Target, an HTH MerR-type domain-containing protein from Desulfobacterales: MNKQTYSIGDASKKTGVSLKKLRSWESRYIPEPERIVCGERSYRRYTQDQIYLIIKIKEYQDMGFLLPVAVKKANEDISRQEPKAE

Starting design, an 88-residue minibinder: MSLEEQVQKAMEEVEKQEAKSMREYMEVMQKALEKVSPLAALEAHKYLADQFMKAVDEEYKDDEIKEEYADLVDDAFGKVYDRVQRNQ

Predicted starting complex, target first:
Amino acid sequence: MNKQTYSIGDASKKTGVSLKKLRSWESRYIPEPERIVCGERSYRRYTQDQIYLIIKIKEYQDMGFLLPVAVKKANEDISRQEPKAE
Amino acid sequence: MSLEEQVQKAMEEVEKQEAKSMREYMEVMQKALEKVSPLAALEAHKYLADQFMKAVDEEYKDDEIKEEYADLVDDAFGKVYDRVQRNQ
């Protein structure tokens, strides 16, 4: 099974969003990523779905939308997929 | 070679290079971790990251600078973790 996840550095490169912004968006605009504990540190692991959401937010920001609006539009795009029952 | 011996080899390789800066330390660490198995690299990263961040915390008081170096550690972990996943 391929469960591709990405570090915060890879997420930043893939999305064009700075590391600082990714940390500041966490919990407020994007879901908290999973964390892997290794030693005394924990490390963020982003899913492909989270990367896609961040890309969409960035795209709307580049169009000139303020962040709260960009987030709303990005989530509406994601929600266009047919929801599963439940 | 046992996992512990590979971890020790990586640690000794980093010490041998006597890096002169925090960024040089990260480069040396990456190269040393590539010379051992993925699982040994994961274990060695644990010790090397801890040593590195202790040095950063002692050298700098500015939280932004500390976070910048923590980002480098995170990136280094990502590379090691990806190797482990590819070799399952």

The target site combines helical residues (I8, G9, D10, L19, K20, R23), strand residues (I36, C38, R41, Y43, R44, R45) and loop residues (S7, G39, E40). The starting design, our initial running best, has no reliably placed binding mode. Nothing here was made or tested in a laboratory; structures and outcomes alike are predictions. Every replacement is in the binder.

Q: What does E67Q+F77H do to the starting design?

A: Predicted affinity is much higher, and this mutant becomes the running best. The binder now docks, with Q67 against target R23 and H77 against target C38 and Y43, both from its helix 4. Histidine keeps a flat ring while adding polarity, which may suit a partly exposed patch, but neither replacement can be credited alone.

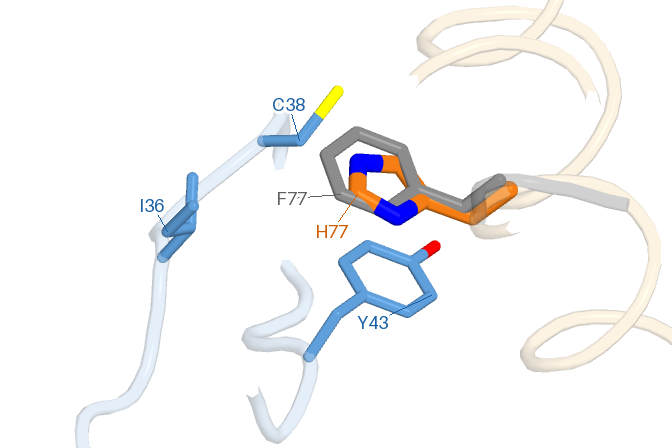
F77H near target I36, C38 and Y43, with the old side chain gray, the new one orange and the target's residues blue. The close-ups each come from a single predicted structure, whose polar contacts are dashed; the description keeps to bonds found in a majority of the models.

Q: How does M11K+A76L fare?

A: It ranks far worse and is dropped. The docking becomes uncertain, although neither M11 in binder helix 1 nor A76 in helix 4 has a steady target contact to lose. The cause may lie in the binder's own packing.

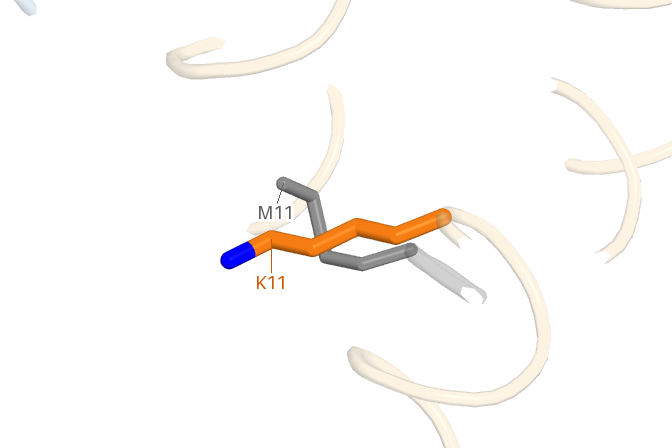
M11K, with no target residue close enough to draw.

Q: What happens with V73A+D74E in helix 4?

A: Predicted affinity decreases, so the running best stands. Where D74 rests on target Y43, the longer E74 also reaches target I8 and R44, making a salt bridge and a backbone hydrogen bond with the arginine. Binder Q85 gains hydrogen bonds to target T5 and R45. However, A73 only grazes the Y43 that valine packs against, and binder E64 loses its salt bridge to target K20.

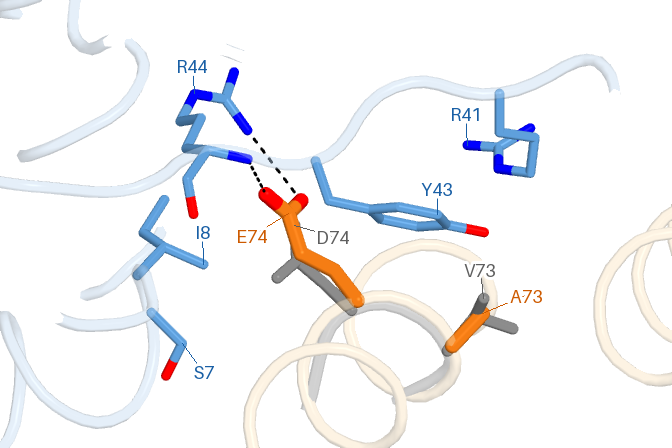
D74E and V73A near target I8, Y43 and R44.

Q: And H45M+D82R?

A: This pair is expected to hurt and is set aside. In binder helix 3, M45 merely brushes target C38 and Y43, whereas the histidine ring lies against Y43. Binder R82 relieves a like-charge encounter by pairing with target D10, but gives up aspartate's salt bridge to target R45. The bridge from binder E64 to target K20 also goes.

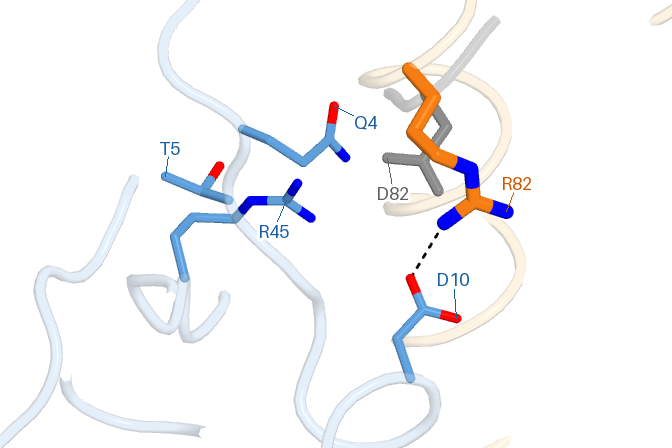
D82R near target D10 and R45.

Q: What comes of A49G+D74E?

A: The mutant ranks about the same and is not kept. G49, in helix 3, loses alanine's faint contact with target R41 and Y43, while binder D50 settles against target G39. E74 again engages target I8, Y43 and R44. This suggests that V73A caused the earlier decline alongside D74E.

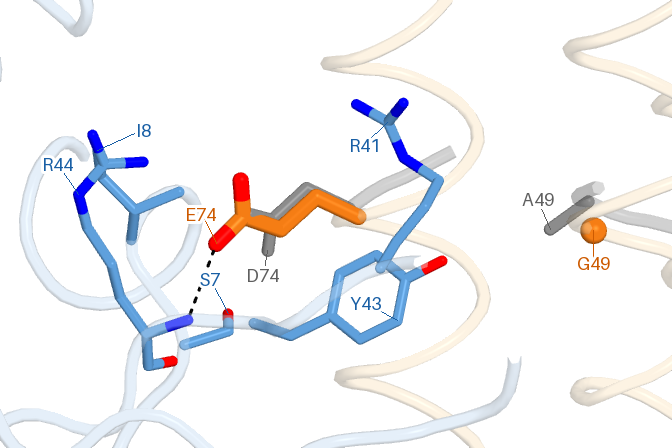
D74E and A49G near target I8, R41, Y43 and R44.

Q: Where does A70V+V73I land?

A: Predicted affinity is lower, and the running best stays. Both helix 4 side chains grow, yet position 70 still only skims target R41 and position 73 still leans on target Y43. The contacts do not explain the decline.

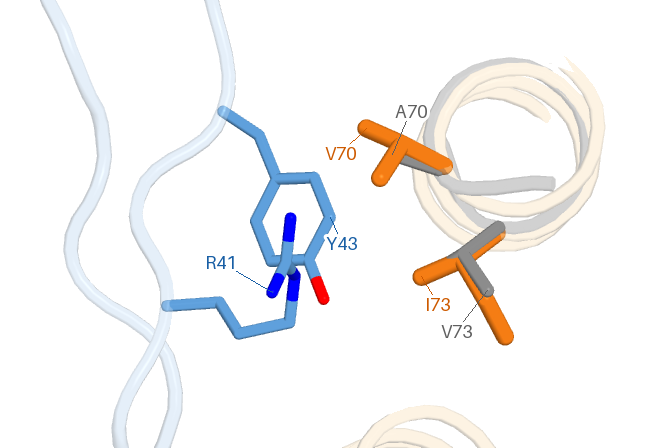
V73I and A70V near target R41 and Y43.

Q: What is the effect of D71Y+Y81E?

A: The mutant is much less likely to bind, by the model, and is discarded. Its docking is no longer reliable. In helix 4, D71 sits against target L19 and forms a salt bridge with R23, while Y81 covers target I36 and R45. Losing either the charge or the broad ring could be responsible.

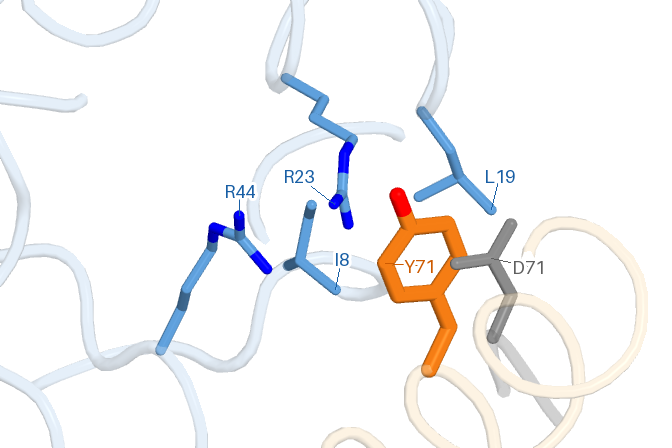
D71Y near target L19 and R23.

Q: How about D71W+H77V?

A: Predicted affinity falls sharply, leaving the running best in place. No dependable binding mode remains. Tryptophan cannot supply the negative charge that D71 offers target R23, and valine lacks the ring that H77 lays against target C38 and Y43.

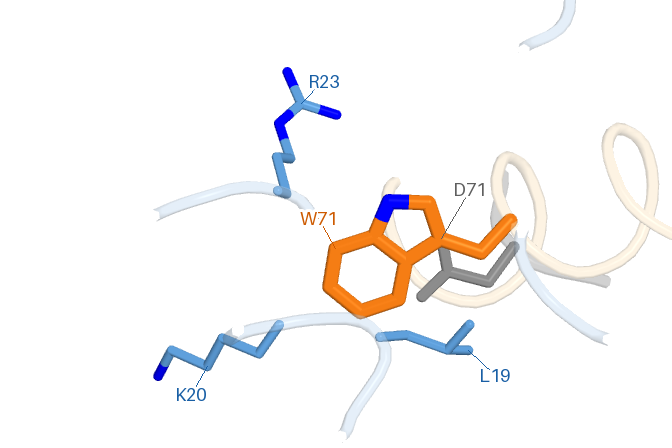
D71W near target L19, K20 and R23.

Q: What does D71E+D74V do?

A: It ranks far worse and is rejected, again without a settled docking. E71 keeps the charge that pairs with target R23 but extends it, so reach may matter too. Valine also removes the acid beside target Y43, which leaves the blame divided.

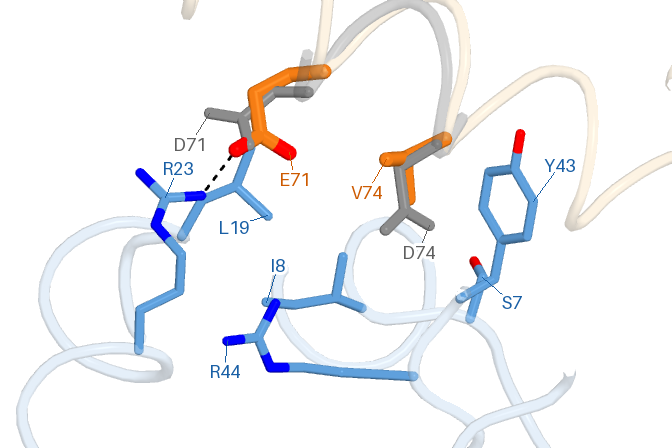
D74V and D71E near target L19, R23, Y43 and R44.

Q: How does L42Q+D71F turn out?

A: It is expected to hurt greatly and is not retained. The model cannot place the binder with confidence. L42, in helix 3, has only a glancing contact with target C38, so losing D71's salt bridge to target R23 seems the likelier cause.

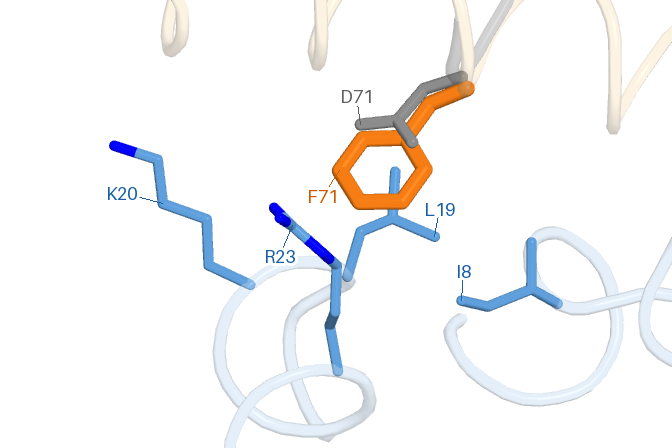
D71F near target L19 and R23.

Q: What follows from M11K+D74E+D75I?

A: Predicted affinity increases, making this the running best. E74 brings its usual contacts with target I8, Y43 and R44. Unlike D75, which has no steady partner, I75 meets target L19, a natural hydrophobic match. K11 stays off the interface, and binder D50 loses a hydrogen bond to the backbone of target E40. I75 plausibly contributes, though it is not isolated. The tolerance of K11 here points to A76L in the earlier loss.

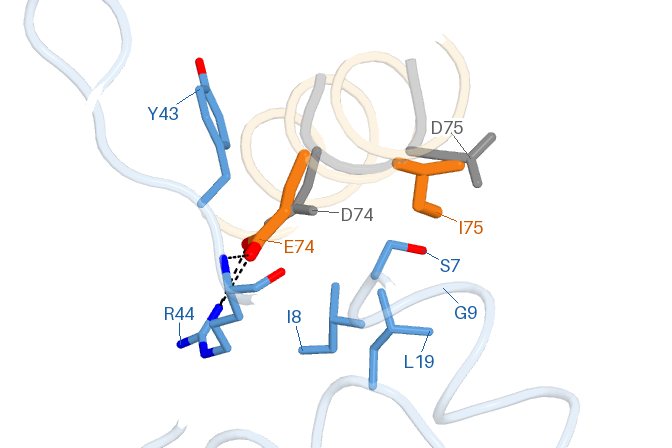
D74E and D75I near target I8, L19, Y43 and R44.

Q: What about A70K+H77Y?

A: Predicted affinity is much lower, so neither replacement stays. K70 loses alanine's light touch on target R41, perhaps through charge repulsion. Y77 keeps target C38 and Y43 but misses I36, which H77 now reaches. Binder I75 shifts from target L19 to G9, and a new salt bridge from binder D50 to target R41 does not compensate.

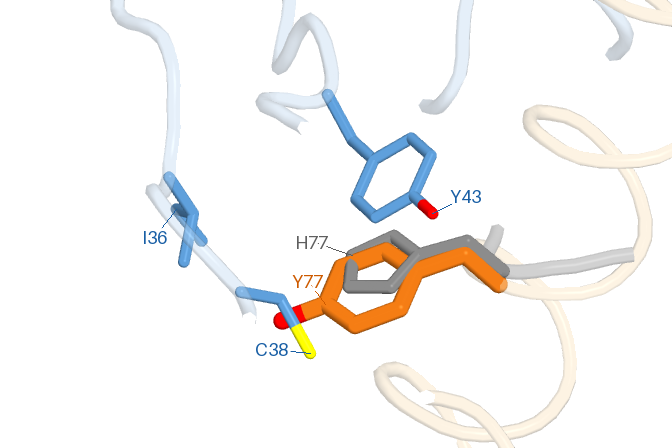
H77Y near target I36, C38 and Y43.

Q: What does D71N+E74Q bring?

A: This mutant is far less likely to bind, by the model, and is abandoned. The docking becomes unreliable. Amides resemble the acids in shape but carry no charge, so they cannot form the salt bridges to target R23 and R44.

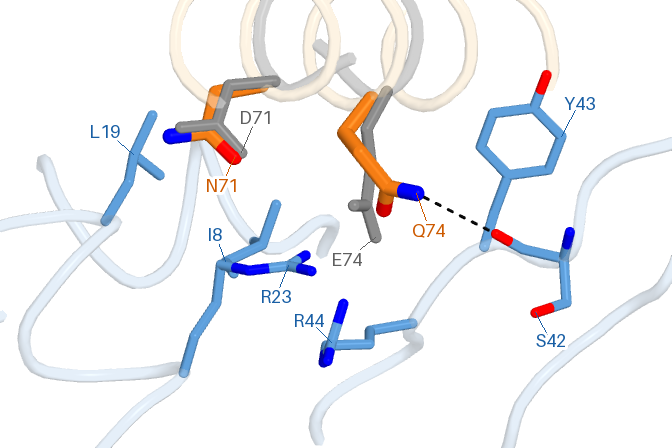
E74Q and D71N near target R23, Y43 and R44.

Q: And L42Q+A70E+E74Q?

A: It ranks much worse, and the running best holds. Q42 grazes target C38 as leucine does, and E70 gains a salt bridge to target R41. Q74 still lies against target I8 and Y43, but trades both bonds to R44 for a hydrogen bond to the backbone of target S42, probably a costly exchange. The binder still docks, hinting that changing D71 is what unseats it in the other mutants with L42Q or E74Q.

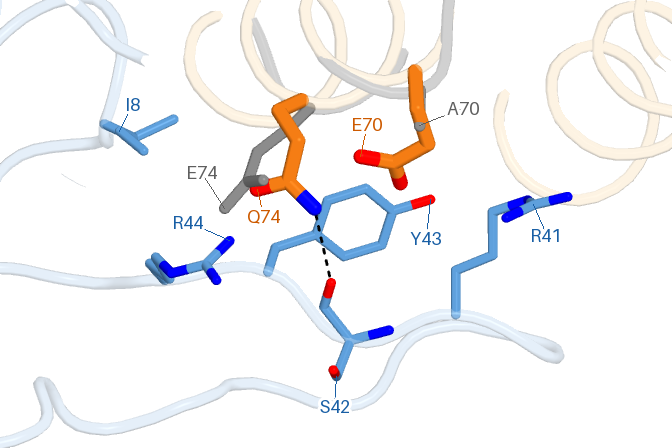
E74Q and A70E near target R41, S42, Y43 and R44.

Q: How does L39E+H45F compare?

A: The helix 3 pair is expected to help and is carried forward. Binder position 39 stays clear of the target. F45 extends histidine's contact with target Y43 to C38, and binder D50 regains its hydrogen bond to the backbone of target E40. A nonpolar ring may suit this spot, although E39 could help indirectly.

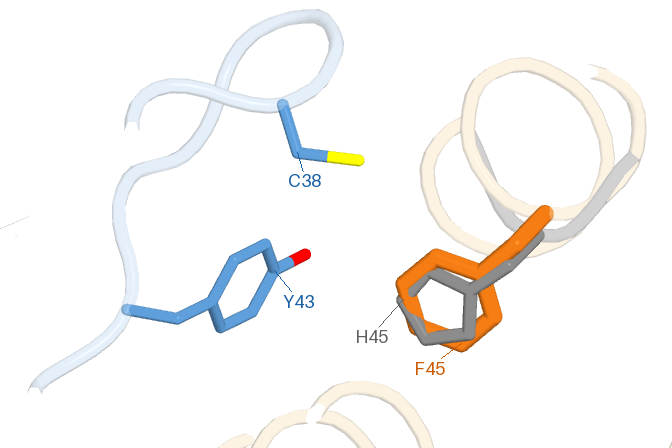
H45F near target C38 and Y43.

Q: What happens with Y25R+Q85L?

A: Predicted affinity is higher, and this mutant takes over as the running best. Position 25, in binder helix 2, has no steady target contact before or after. L85, in helix 4, exchanges glutamine's hydrogen bonds to target T5 and R45 for a slight touch on R45, and binder F45 loses target C38. These contacts do not account for the gain.

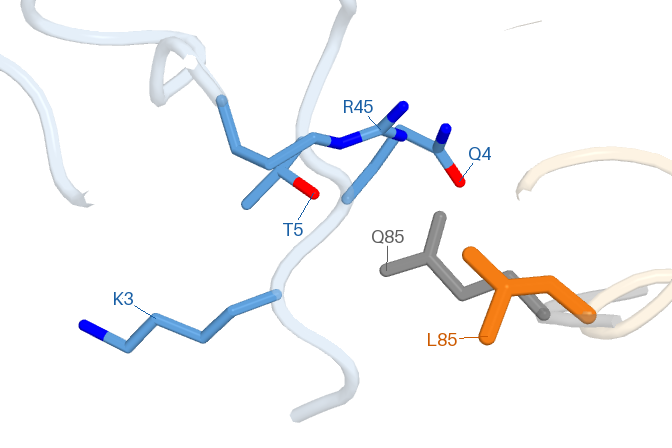
Q85L near target T5 and R45.

Q: What is the result of K46F+A49F?

A: It ranks worse and is left out. In helix 3, F46 covers the same target C38 and G39 as lysine, while F49 loses alanine's faint contact with target Y43. The rings add bulk without finding new partners.

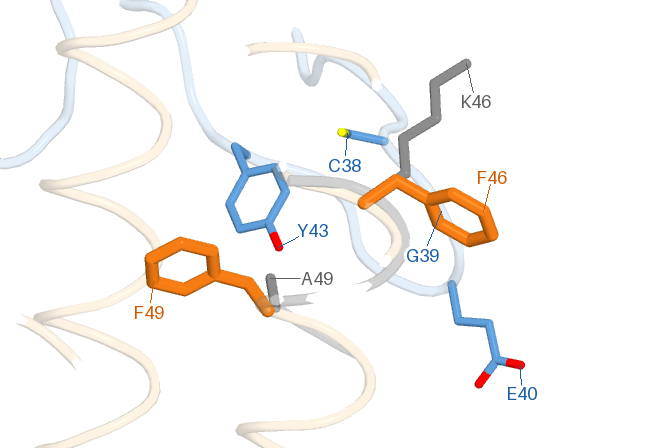
K46F and A49F near target C38, G39 and Y43.

The overall best carries M11K+Y25R+L39E+H45F+E67Q+D74E+D75I+F77H+Q85L. It ranks far better than the start and has a confidently predicted interface.

Final design: MSLEEQVQKAKEEVEKQEAKSMRERMEVMQKALEKVSPEAALEAFKYLADQFMKAVDEEYKDDEIKQEYADLVEIAHGKVYDRVLRNQ

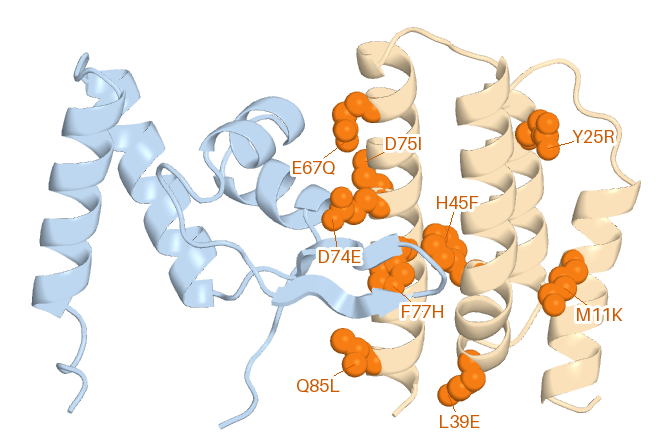
The final complex, with the target pale blue, the binder pale orange and side chains that differ from the start as orange spheres.

For this target, the predictions favor acids facing its arginines: binder D71 at R23, E74 at R44, and D82 at R45, despite the nearby target D10. They also favor close packing around target Y43, from binder F45, V73 and H77, with H77 and Y81 covering target I36 and hydrophobic I75 meeting target L19. Binder Q67 rests on target R23, while binder K46, D50 and M53 line the target stretch from C38 to R41.

Since the replacements come in groups, the cautions are inferences. The predictions favor leaving binder D71 alone, keeping the charge at 74, and holding 70 and 76 small. They disfavor resizing V73, replacing H77 with valine or tyrosine, and adding rings at 46 and 49. A new salt bridge is a poor guide by itself, since several mutants gain one and still rank worse.